Mutating an antibody Fv against a DUF4440 domain-containing protein

The target is a DUF4440 domain-containing protein from the Chryseobacterium group: MGSIKLLDAYLQDNDEKIVDILQPDVSFGHSNGWIQSFEDFKKDFSSKKVTYREIQQTELSEIKKYKNTVSIRRKIKVSGTYKNQDFEMKLALLEIWIRKNAVWKLWSRQSVEIKP

The starting Fv, numbered sequentially along each chain, is: VH: QITLKESGPTLVKPTQTLTLTCTFSGFSLSISSLGASWIRQPPGKALEWLASIYAGGTTYNNPSLKSRLTVTKDTSKNQVVLTMTNMDPVDTATYYCARASAISMFSSILDIWGQGTLVTVSS VL: DIQMTQSPSSLSTSVGDRVTITCRASQDIDDDLAWYQQKPGKAPKLLIYAATTLQSGVASRFSGSGSGTDFTFTISSLQPEDVATYFCQQDLLSKMTFGQGTKLEIK

All structures here are computed rather than measured, so every effect on binding is a prediction.

What happens with heavy T58N/S104Y, where the threonine hydrogen-bonds to the backbone of target S31 and the serine to target N32 and Y82? The variant scores below the starting baseline. Heavy N58 only grazes the target, while heavy Y104 keeps its backbone bond but trades target Y82 for W34 and K49. Both sites may prefer small hydroxyl side chains.

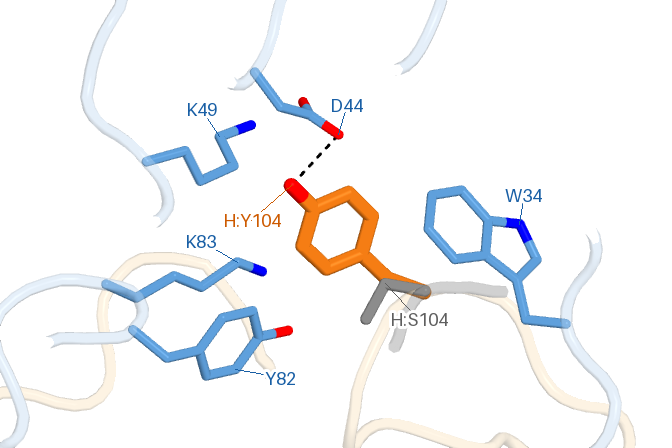
Heavy S104Y near target W34, K49 and Y82, with the old side chain gray, the new one orange and target residues blue. Throughout, dashed lines are the polar contacts of just the one model drawn; a bond that most other predictions lack is treated as absent in the text.

How does heavy S33R with light L92D fare, when the serine skims target N32 and G33 and the leucine rests against target Y82, K83 and Q85? It scores far below the baseline. No reliable binding arrangement emerges, so a penalty for replacing nonpolar packing with charge is only a guess.

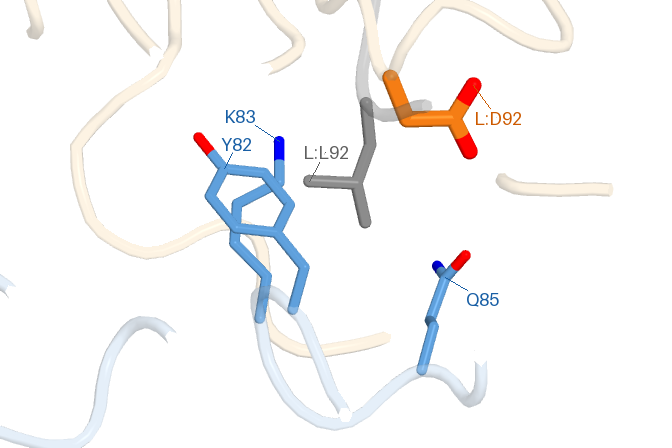
Light L92D beside target Y82, K83 and Q85.

What about heavy T59E/Y60R, where the threonine's backbone bonds to target K115 and the tyrosine brushes target S31, E113 and K115? This pair scores above the baseline and replaces it. Heavy E59 forms a salt bridge with target K115, and heavy R60 with target E113. The matched charges probably outweigh the hydrogen bonds lost by heavy S32 and T58.

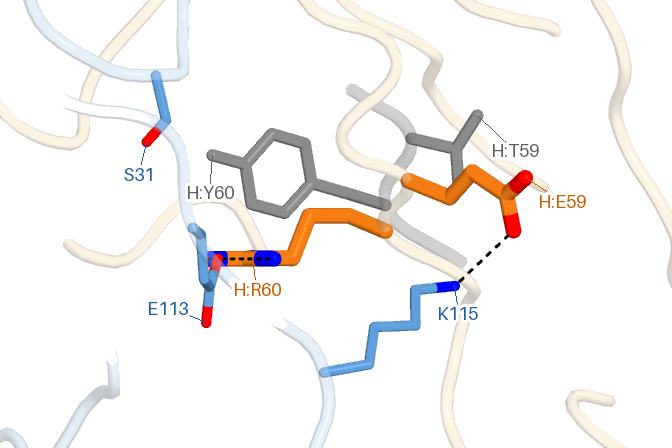
Heavy T59E/Y60R with target S31, E113 and K115.

Heavy S33 now lies against target G33, and heavy F106 against target Y82, F87 and M89, so what does heavy S33I/F106I do? It scores below the baseline. Heavy I33 adds target I35, but heavy I106 keeps only target Y82, and the heavy E59 and R60 salt bridges disappear. Isoleucine may cover this hydrophobic patch less fully than a ring.

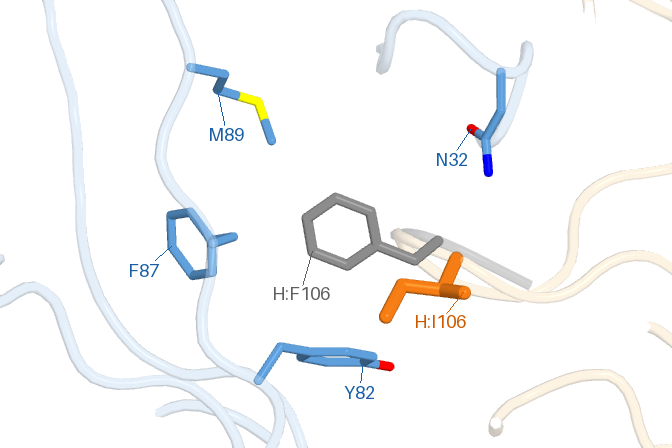
Heavy F106I among target N32, Y82, F87 and M89.

What follows from heavy S33H/T58S with light D32Y, replacing a serine against target G33, a threonine grazing target S31 and E113, and an aspartate salt-bridged to target K83? The combination scores below the baseline. Both new heavy residues make only faint contact. Light Y32 hydrogen-bonds to target Y82 and lies against K83, which may not repay the lost charge pairing.

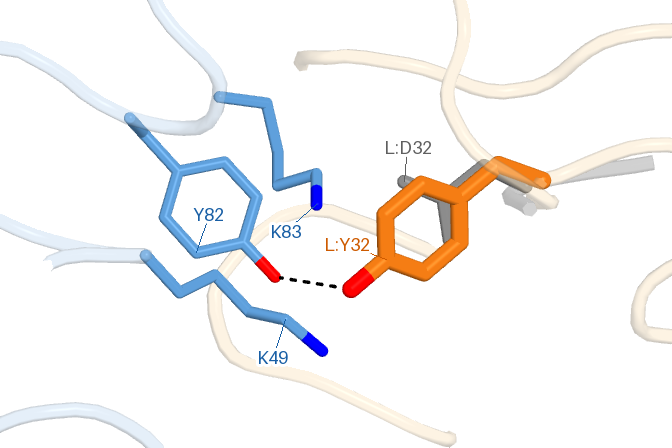
Light D32Y near target K49, Y82 and K83.

How does heavy S33H/S104V with light D32Q compare, given that the old residues meet target G33, N32 and Y82, and K83, respectively? This round scores far below the baseline. The complex is too uncertain to read contacts from. Valine lacks serine's hydroxyl and glutamine lacks aspartate's charge, and either loss could contribute.

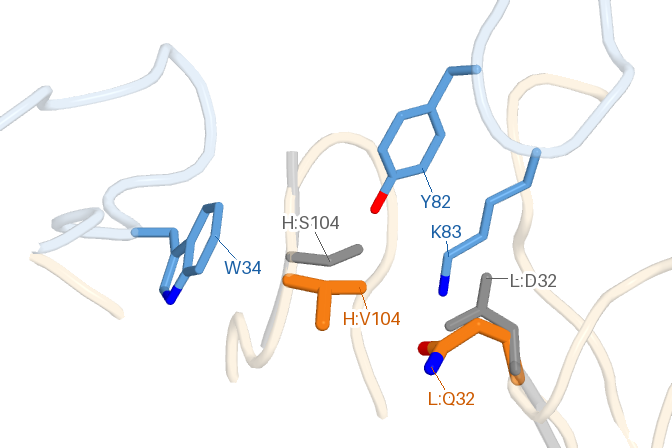
Heavy S104V and light D32Q with target W34, Y82 and K83.

Light D30 and D32 both form salt bridges with target K83, so where does light D30S/D32Y land? It scores far below the baseline, with no dependable placement on the target. A plausible inference is that the acidic cluster around this lysine helps position the antibody.

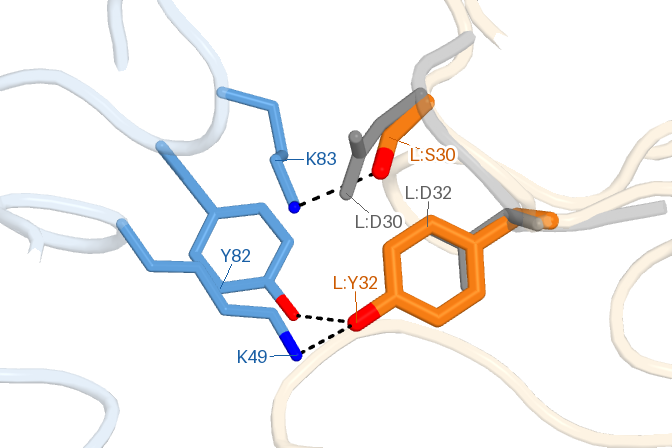
Light D30S/D32Y beside target K49, Y82 and K83.

What does heavy G56F do to a position that only brushes target S31? Scoring above the baseline, it is carried forward. The ring settles against target S31, Q110 and V112. As the sole mutation it earns the credit, probably for covering surface that glycine cannot reach.

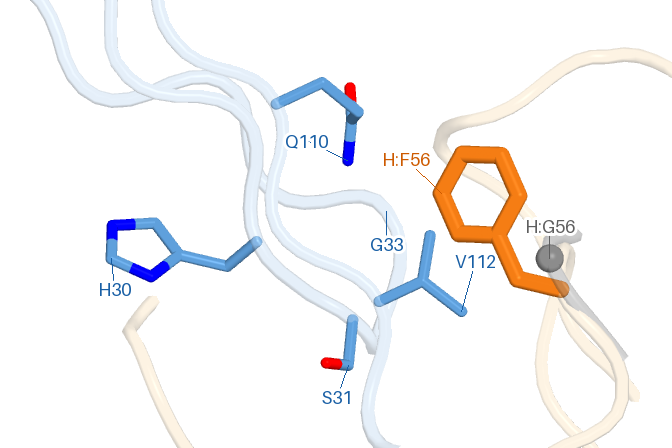
Heavy G56F with target S31, Q110 and V112.

And heavy S33K, at a serine now just skimming target N32 and G33? It scores about level with the baseline, which stays unchanged. Lysine makes the same glancing contacts, suggesting that its charge finds no partner here.

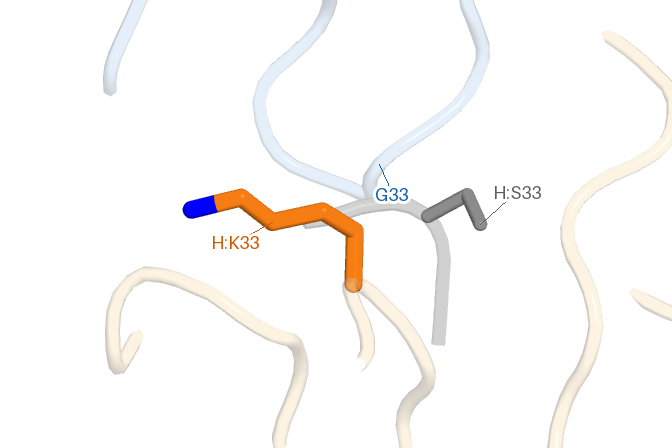
Heavy S33K next to target G33.

What comes of heavy F56L/R60G, which replaces the ring against target S31, Q110 and V112 and the arginine paired with target E113? The result scores below the baseline. Heavy L56 shifts to target G33, and heavy G60 makes no lasting contact. Heavy T58 regains its bond to target S31, apparently too little to offset the lost packing and salt bridge.

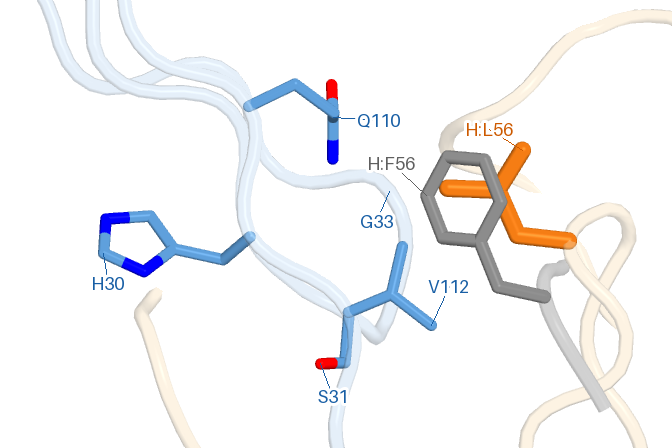
Heavy F56L among target S31, G33, Q110 and V112.

How does heavy S33N/F106Y with light L93F fare, when the serine skims target N32 and G33, the phenylalanine covers target Y82, F87 and M89, and the leucine meets target Y82 and Q85? It scores below the baseline. Heavy N33 stays peripheral, and contact with target F87 passes from heavy position 106 to light F93. The added hydroxyl may suit that nonpolar patch poorly, though it is not tested alone.

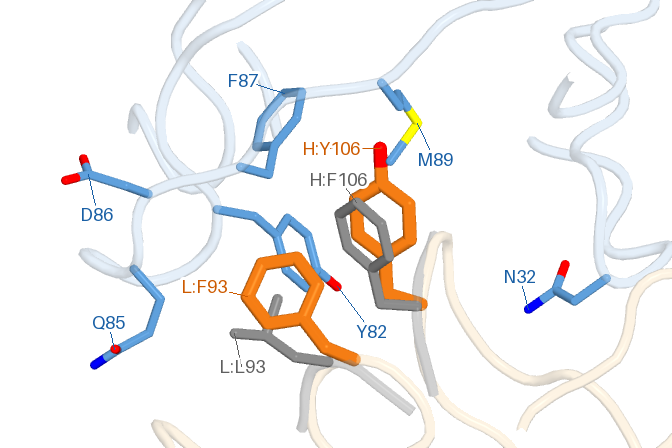
Heavy F106Y and light L93F with target Y82, Q85, F87 and M89.

What of heavy S32P/M105Q with light S94E, where heavy S32 grazes target G33, heavy M105 nestles among target H30, W34, V50 and Y82, and light S94 has no regular partner? Together they score above the baseline and become the new one. Heavy Q105 keeps target H30, W34 and the backbone bond to N32, and adds a hydrogen bond to target Y52. Light E94 bonds to target N32, heavy T58 re-engages target S31, and heavy P32 remains marginal. The added polar contacts probably help, but no single mutation can be credited.

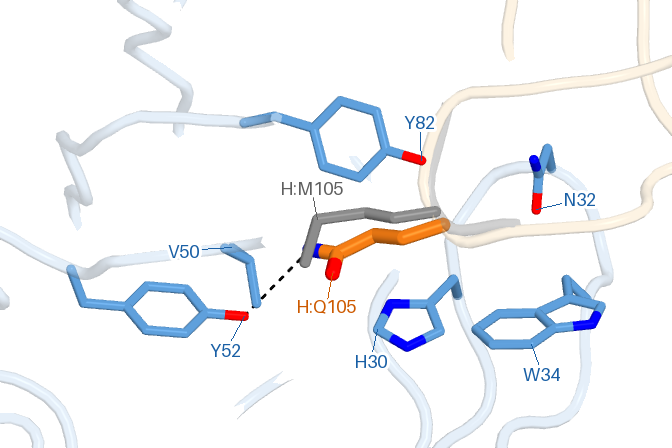
Heavy M105Q among target H30, W34, V50, Y52 and Y82.

With heavy E59 paired to target K115 and light E94 bonded to target N32, what does heavy E59S plus light E94R bring? This variant scores below the baseline. Light R94 bridges to target E113, but both original interactions go, as do the heavy T58 contacts and the light D32 salt bridge. The new pairing seems insufficient compensation.

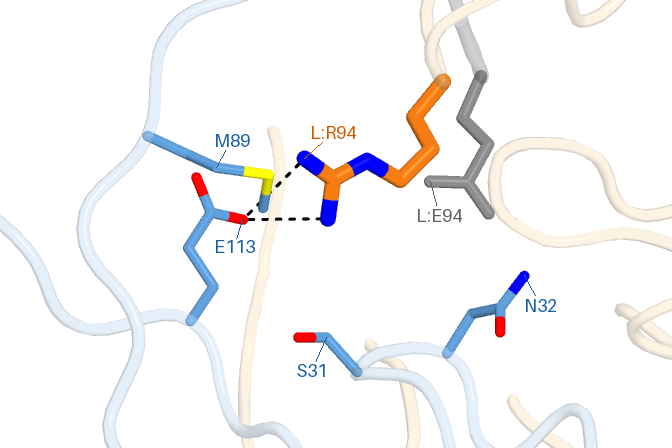
Light E94R near target S31, N32, M89 and E113.

How does heavy F106N with light D30E turn out, changing the ring on target Y82, F87 and M89 and an aspartate paired with target K83? It scores far below the baseline. Heavy N106 retains only target Y82, light E30 redirects its salt bridge to target K49, and heavy Q105 loses its bond to target Y52. Uncovering the hydrophobic patch is a likely cost, and the longer acid may add to it.

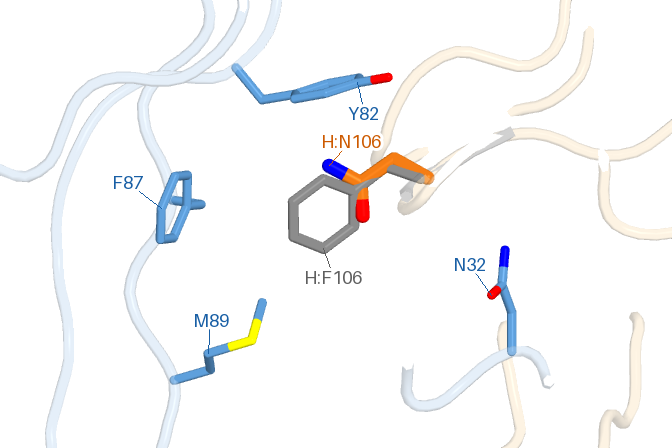
Heavy F106N with target N32, Y82, F87 and M89.

What results from heavy S33K/F56L/I103L, where the serine skims target N32 and G33, the ring meets target S31 and Q110, and the isoleucine's backbone bonds to target W34? The set scores far below the baseline. Heavy K33 stays peripheral and heavy L103 keeps the backbone bond, but heavy L56 again moves to target G33, and light E94 loses its bond to target N32. Losing the ring is a reasonable suspect, although the contacts do not fully explain so large a drop.

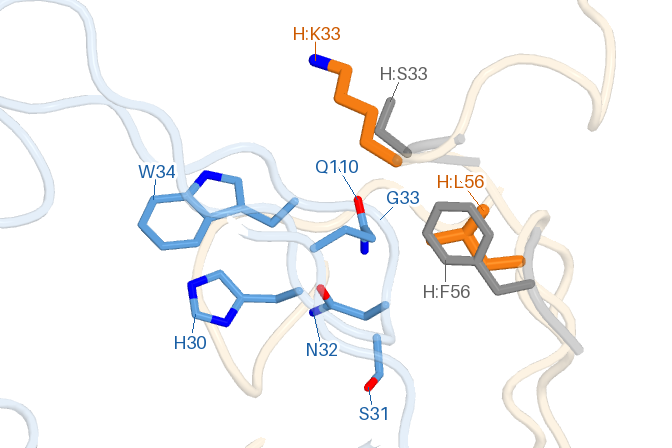
Heavy S33K/F56L near target S31, N32, G33, W34 and Q110.

The best design carries heavy S32P/G56F/T59E/Y60R/M105Q and light S94E. It scores far above the start, with a confidently predicted interface, and its sequence is: VH: QITLKESGPTLVKPTQTLTLTCTFSGFSLSIPSLGASWIRQPPGKALEWLASIYAFGTERNNPSLKSRLTVTKDTSKNQVVLTMTNMDPVDTATYYCARASAISQFSSILDIWGQGTLVTVSS VL: DIQMTQSPSSLSTSVGDRVTITCRASQDIDDDLAWYQQKPGKAPKLLIYAATTLQSGVASRFSGSGSGTDFTFTISSLQPEDVATYFCQQDLLEKMTFGQGTKLEIK

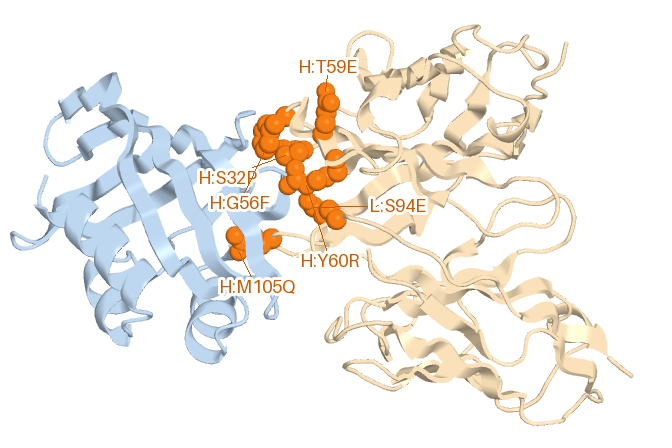
The whole final complex, with the target pale blue, the binder pale orange and side chains that differ from the start as orange spheres.

The predictions favor phenylalanine at heavy 106, over target Y82, F87 and M89, and at heavy 56, against target S31 and Q110. They also favor matched charges: light D30, D31 and D32 around target K83, heavy E59 facing target K115, and heavy R60 facing target E113. Hydrogen bonds complete the preferred interface, linking heavy T58, S104 and Q105 to target S31, Y82 and Y52, respectively, and light E94 to target N32.

Although the evidence comes mostly from combined mutations, the predictions argue against replacing either phenylalanine, neutralizing the acids around target K83, enlarging heavy S104 or putting an acid in place of light L92. Heavy position 33 sits at the fringe, and no variant that changes it scores above its baseline.